Nanobody replacements against a tRNA-modifying enzyme

The target is a tRNA-modifying enzyme from Bacteroidota: MSGPKGFKRSTPPLLCWEFCAKAFHDLPECDEYDQSTIVKNLKIGGFTKQSFIDWKGRTCAVVFTKGCNFRCSYCHNPSLVLKNQIKKMPDIDPDEILDYLKSRKDWLDGVVVTGGEPTLHIGLPEFLCKIKSLGLAVKLDTNGSNPCLLKELIAHELVDYVAMDIKTCLKKEAYNEITNCSDQNLIEKIQQSLEVLRSSGIDYQLRTTALPGHHTEAVMNELKQQFGGEHYVVQKFREGDVLGKYED

The starting nanobody, numbered sequentially along its chain: EVQLVESGGGVVQPGGSLRLSCAASGFTFSEAFMYWYRQAAGIERELIARIRPDGGTKYVDSVKGRFTISRDNSENTMYLQMNSLRAEDTGLYYCAKPTEASFGEEPKPIWGQGTLVTVSS

Computed backbone of the complex, before any changes:
């Protein structure tokens, strides 16, 4: 039996939670965390018990993590991103979510993990591992800013589908304008995440929310030229309660 | 308007069979997940079978191997074939269209008035 993608093993795999704790601890960005509390470091701000639209052809639950490293003015989840709103939103205990999923595992096909940015959470791998142990598939929504973790999640088969945002053309100034993110290496990280998706064989979708004042015809043509040959979708911007209406 | 009309209920002896039908209208049936629920007297409605748009099925353990859910997308109709019926299968059977749960809310199916199945000697 072959192990996770990128690994070929003749030995039995580790127990799910022990595997995740060991593998995640060895990742460069995980070094300073206490492994005995890894799941407790996952901050969940929302939970949808049943959805038919967040994963086409699947009945799924949706988990919304708190916090994002981006500050996109068009973000429709300001309560999951802005510090003053995050403080007001109660945390949902991951164990309560896991208990619900266990009680419904015969009727759910999977779980979508989204929110702000799920890959910011050191507890994410262990949480996904527990979901997988229930026999549920996992779809991860991500902004692609953590290629190292994304690669490990895929290699250890903790995710089955990835929806990755491509905010705009892969140019530093354009990306900074939309995301208000100060990471000087952001474009390189997005490109690394794309390479991870393209080389892994995982099912994935790339998606862009088209903003009237930014995503001009020229910008959209460039995006379609670069990504139109793969699973790429453009989402229409919808007015509403967006992050740009608030001060952080 | 979503409408679901169940039929095929009746009185049957233990060990007998019934075939329930659910005629659907007001939505794109071929893309919908469809459910059967049942309700015995004094008990909450119980989800007993589910069929996906692609035909994939699931059942609660108490009916597995005896009940078969199926769909005919050309007729906008879902079926429940019930074999080896037992007295404990007596109840009101509902066809249901499951709905999305809003953030923080419980899902609430849309269903019809139901069809009565009575298993008695």
């Amino acid at each position: 039996m072959s192990g996770p993608k990128g690994f070929k093993r003749s030995t039995p795999p580790l127990l799910c939670w022990e595997f995740c704790a060991k593998a995640f601890h060895d990742l460069p960005e995980c070094d300073e965390y206490d492994q005995s509390t890894i799941v407790k470091n996952l901050k969940i701000g929302g939970f949808t018990k049943q959805s038919f639209i967040d994963w086409k052809g699947r009945t799924c639950a949706v988990v919304f993590t708190k916090g994002c490293n981006f500050r996109c003015s068009y973000c429709h989840n300001p309560s999951l991103v802005l510090k003053n709103q995050i403080k007001k939103m109660p945390d949902i205990d991951p164990d309560e979510i896991l208990d619900y999923l266990k009680s419904r595992k015969d009727w759910l096909d999977g779980v979508v993990v989204t929110g702000g940015e799920p890959t910011l959470h050191i507890g994410l791998p262990e949480f996904l591992c527990k979901i997988k142990s229930l026999g549920l598939a996992v779809k991860l929504d991500t902004n692609g800013s953590n290629p190292c973790l994304l690669k490990e999640l895929i290699a250890h088969e903790l995710v089955d589908y990835v929806a990755m945002d491509i905010k705009t053309c892969l140019k530093k100034e354009a990306y900074n304008e939309i995301t208000n993110c100060s990471d000087q290496n952001l474009i390189e990280k997005i490109q690394q995440s794309l390479e991870v998706l393209r080389s892994s064989g995982i099912d994935y979708q790339l998606r862009t929310t088209a903003l009237p004042g930014h995503h001009t015809e020229a910008v959209m043509n460039e995006l379609k030229q670069q990504f139109g040959g793969e699973h790429y979708v453009v989402q229409k911007f919808r007015e509403g309660d967006v992050l740009g209406k608030y001060e952080d | 308007e979503v409408q679901l009309v169940e039929s095929g209920g009746g009185v049957v002896q233990p060990g007998g069979s019934l075939r329930l039908s659910c005629a659907a209208s007001g939505f794109t049936f071929s893309e919908a997940f469809m459910y059967w629920y049942r309700q015995a007297a004094g008990i909450e409605r119980e989800l007993i079978a589910r069929i996906r748009p692609d035909g994939g099925t699931k059942y609660v353990d108490s009916v597995k191997g005896r009940f078969t859910i199926s769909r005919d997308n050309s007729e906008n109709t879902m079926y429940l074939q019930m074999n080896s019926l037992r007295a404990e299968d007596t109840g009101l059977y509902y066809c249901a269209k499951p709905t999305e749960a809003s953030f923080g809310e419980e899902p609430k199916p849309i269903w019809g008035q139901g069809t009565l199945v009575t298993v008695s000697s």

All structures and outcomes here are computed, and none has been confirmed by experiment.

Q: How does binding shift, if at all, when the starting design, our first parent, receives K58G and T99K?

A: Predicted binding shifts downward, so the parent stays. In CDR2, Lys58 hydrogen-bonds to the backbone of target Asp106 and rests against Trp107, while CDR3's Thr99 bonds through its backbone to target Gln50. The variant cannot be placed reliably. Losing the lysine side chain is a plausible cause, though neither replacement is tested alone.

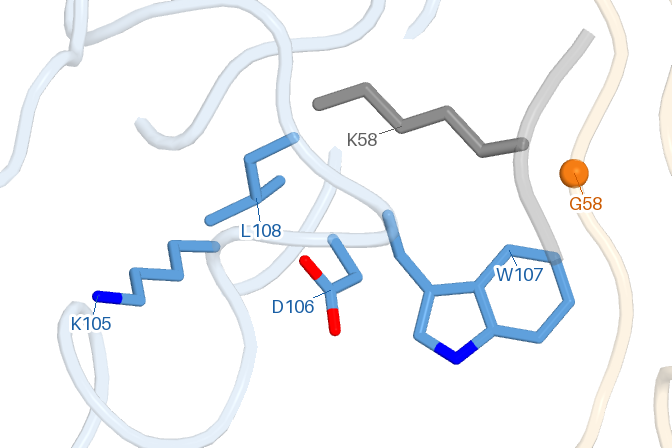
K58G near target Asp106 and Trp107, with the old side chain gray, the new residue orange and the target blue. Here and below, any dashes link polar atoms that lie close in one sampled model; a bond that most other predictions lack is treated as absent in the text.

Q: In which direction, if any, do K58H and P107A move binding?

A: Downward: modelled binding deteriorates, and both are dropped. This trial removes Lys58 along with CDR3's Pro107, which lies against target Gln50. No dependable pose emerges. Histidine may lack lysine's reach, and alanine may loosen the loop.

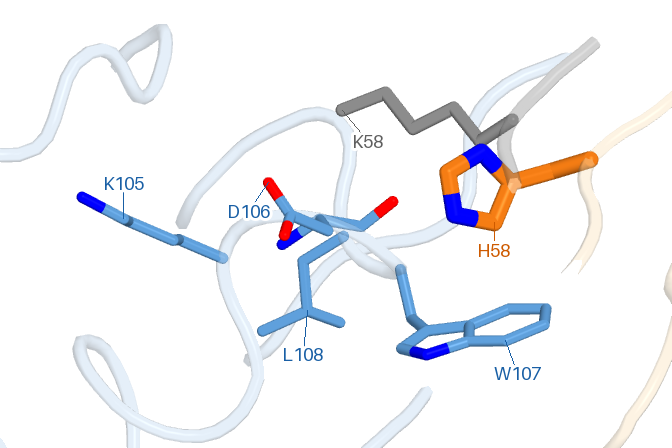
K58H beside target Asp106 and Trp107.

Q: How does the variant with E100Q and P109Y fare against the parent?

A: It fares better in the prediction and becomes the parent. In CDR3, Gln100 keeps glutamate's hydrogen bonds to target Ser51 and the Phe52 backbone, while shedding a charge that may suit nearby target Asp54 poorly. Where Pro109 has no steady contact, Tyr109 bonds to target Gln50 and leans on Phe52. Either replacement could supply the gain.

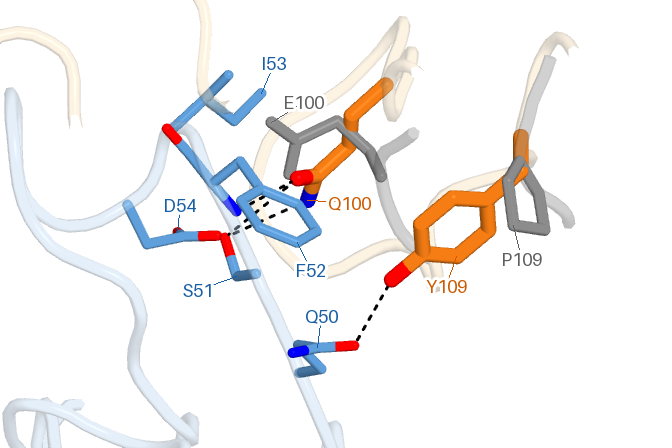
E100Q and P109Y along target Gln50 to Asp54, with the old binder overlaid on the new pose.

Q: Do Q100A and E105S shift binding?

A: Predicted binding shifts sharply downward, and the parent stays. Alanine cannot make Gln100's side-chain hydrogen bonds to the target loop, and no reliable pose is found. Since CDR3's Glu105 only grazes target Thr48 and Gln50, the lost glutamine is the likelier cause.

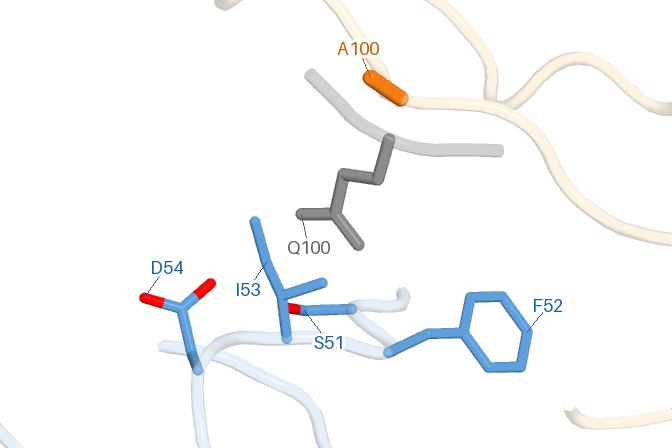
Q100A overlaid on the parent's pose, near target Ser51, Phe52 and Ile53.

Q: Which way, if either, does binding move with F33M and R50T?

A: Downward: computed binding deteriorates greatly, and neither is kept. CDR1's Phe33 sits against target Phe52, Gly57, Arg58 and Thr59. CDR2's Arg50 lies on target Trp107 and forms a salt bridge with Asp109. Removing the aromatic ring and the positive charge together may explain why the variant has no clear placement.

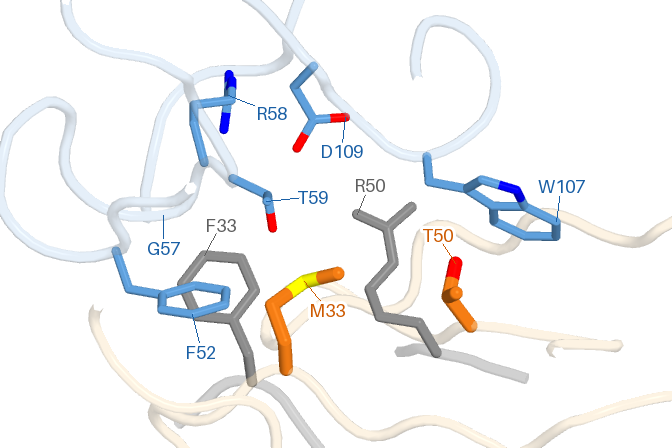
F33M and R50T among target Phe52, Arg58, Trp107 and Asp109.

Q: How does the Q100E and E106D variant compare with the parent?

A: It is predicted to fare worse and is set aside. Binder Glu100 retains the hydrogen bonds and adds one to the target's Ile53 backbone, but brings a negative charge close to target Asp54. Also in CDR3, Asp106 trades contacts with target Thr48 and the Lys49 backbone for a salt bridge to Lys49. Repulsion at position 100 would fit the earlier E100Q result, although the shorter aspartate may contribute.

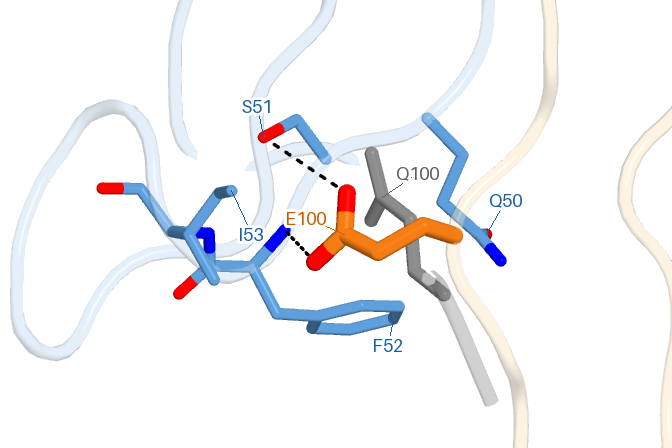
Q100E beside target Gln50 to Ile53, with the old binder overlaid on the new pose.

Q: What shift in binding, if any, follows G56F and T99K?

A: Modelled binding shifts upward, and both carry forward. CDR2 position 56 has no steady target contact before or after. Lys99 restores the backbone hydrogen bond to target Gln50, which Thr99 no longer holds in the parent. That bond needs no particular side chain, so the contacts explain little. Lysine's acceptance here does cast suspicion on K58G in the first trial.

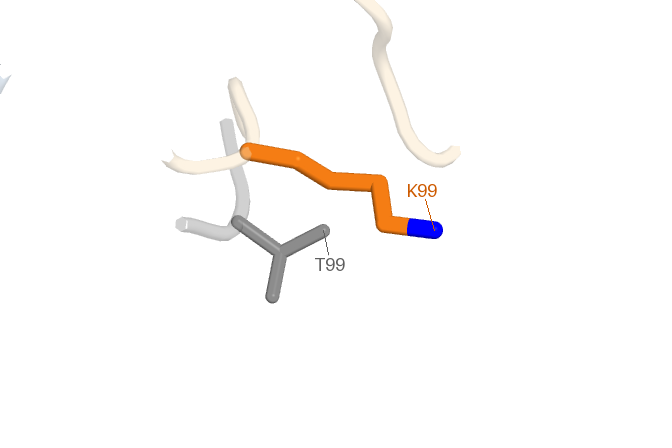
T99K with the old binder overlaid on the new pose and no target residue close enough to draw.

Q: For A101G and F103W, what is the direction of any change?

A: Upward: predicted binding improves, making this the parent. In CDR3, Trp103 keeps phenylalanine's contacts with target strand residues Gly46 and Phe64 and also reaches Leu80 and Met89. Its larger ring probably covers this hydrophobic patch more fully. Gly101 gives up alanine's packing against target Gln50 but preserves their backbone bond, and binder Lys108 gains its own backbone bond to Gln50. The two replacements' shares cannot be separated.

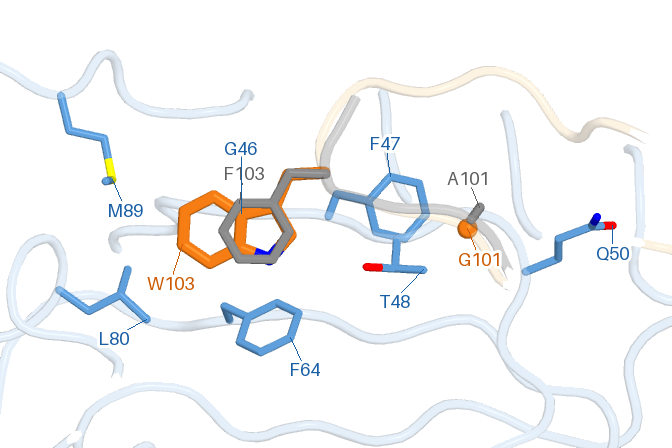
F103W and A101G with target Gly46, Gln50, Phe64, Leu80 and Met89.

Q: How does the binder fare with R52Y and W103Y?

A: It fares worse in the model, and the parent stays. Tyr103 no longer reaches target Leu80 or Met89. In CDR2, Tyr52 avoids arginine's like-charge approach to target Arg58, but exchanges the salt bridge with target Asp109 for a hydrogen bond and packing. Binder Lys58 also releases target Asp106 and Trp107, while binder Tyr35 and Tyr37 engage that tryptophan, apparently without making up the loss.

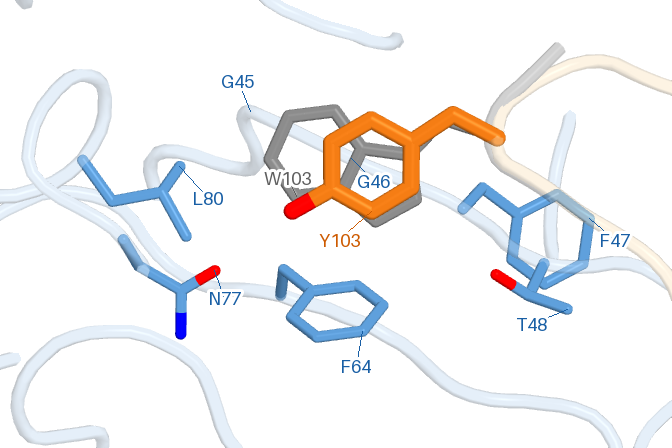
W103Y near target Gly46, Phe64 and Leu80.

Q: How, if at all, does binding shift with F33Y and S102P?

A: It is predicted to shift far downward, with no trustworthy pose, and both are discarded. Tyrosine adds a hydroxyl that may crowd Phe33's site between target Phe52 and Thr59. CDR3's Ser102 only brushes target Phe47 and Thr48, but proline could distort the backbone next to binder Trp103.

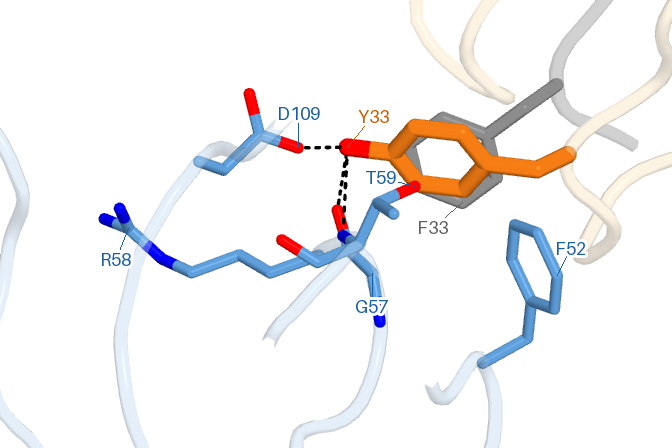
F33Y beside target Phe52, Gly57, Arg58 and Thr59.

Q: In which direction, if any, do G101R and E105Y take binding?

A: Downward: expected binding deteriorates severely, so the parent remains. The variant's placement is uncertain. Gly101 pairs backbone to backbone with target Gln50, an approach that accepts alanine but may leave no room for arginine. Binder Glu105 scarcely meets target Lys49, though its replacement cannot be ruled out as a cause.

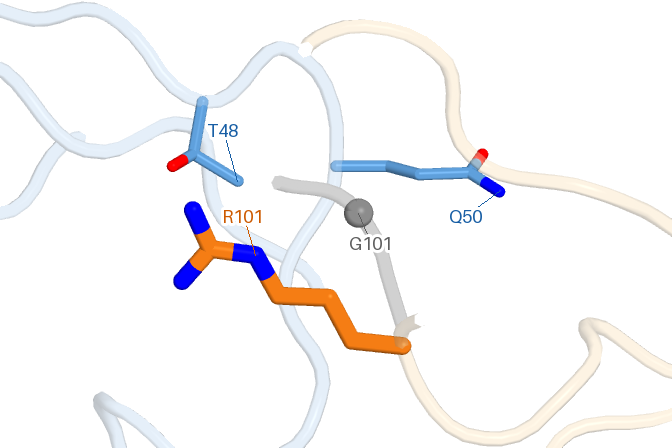
G101R overlaid on the parent's pose, near target Thr48 and Gln50.

Q: How does the R52N and W103Y variant fare beside the parent?

A: It fares worse by prediction and is dropped. Short, neutral Asn52 loses the salt bridge to target Asp109, and Tyr103 again misses target Leu80 and Met89. Binder Lys58 gains a bond to the target's Leu108 backbone and binder Val60 meets target Trp107, but these seem insufficient compensation.

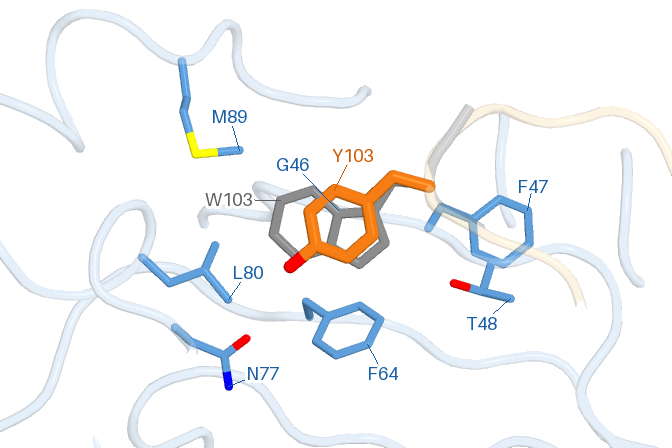
W103Y with target Gly46, Phe64, Leu80 and Met89.

Q: Does binding shift with R52Y and P98F?

A: Computed binding shifts steeply downward, and neither is retained. Arg52's salt bridge is removed, and CDR3's compact Pro98, which rests on target Phe52, becomes bulky. No convincing pose results. Since Tyr52 permits a pose in an earlier trial, crowding or altered loop shape at position 98 may be the added problem.

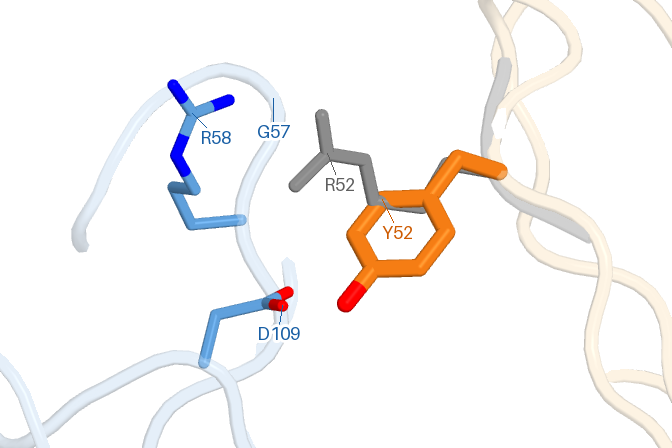
R52Y overlaid on the parent's pose, near target Gly57, Arg58 and Asp109.

Q: Which way does any change in binding run with Q100I and P107E?

A: Downward: predicted binding deteriorates greatly, the pose is unresolved, and the parent stands. Like alanine, isoleucine cannot supply Gln100's hydrogen bonds to target Ser51 and Phe52. Glutamate replaces the rigid Pro107 ring that fits against target Lys49 and Gln50. Either loss could unsettle CDR3.

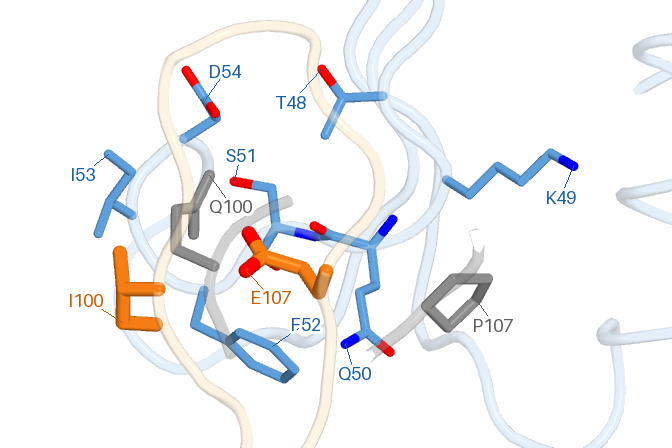
Q100I and P107E overlaid on the parent's pose, along target Thr48 to Asp54.

The best design carries G56F, T99K, E100Q, A101G, F103W and P109Y, and is predicted to bind far better than the start, with a confidently modelled interface.

Its sequence: EVQLVESGGGVVQPGGSLRLSCAASGFTFSEAFMYWYRQAAGIERELIARIRPDGFTKYVDSVKGRFTISRDNSENTMYLQMNSLRAEDTGLYYCAKPKQGSWGEEPKYIWGQGTLVTVSS

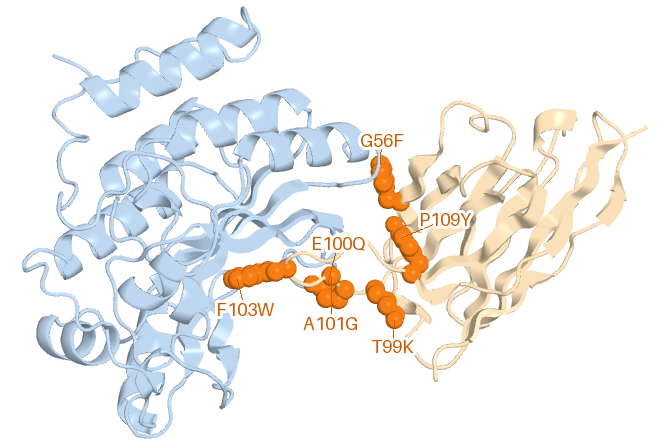
The whole complex, with the target pale blue, the binder pale orange and side chains that differ from the start as orange spheres.

The predictions favor a CDR3 that follows target Gly46 to Ile53 closely. That means a neutral hydrogen-bonding side chain at binder position 100, a small residue at 101, a large aromatic at 103, and prolines at 98 and 107. Binder Tyr109 adds a hydrogen bond, which in the best design goes to target Arg104. Elsewhere they favor binder Phe33 against target Phe52, binder Arg50 and Arg52 paired with target Asp109, and binder Leu47 and Lys58 against target Trp107.

They disfavor an acidic or nonpolar residue at binder position 100, bulk at 98 or 101, proline at 102, and giving up Phe33 or the CDR2 positive charges. Because every trial pairs two replacements, each single-position preference remains an inference.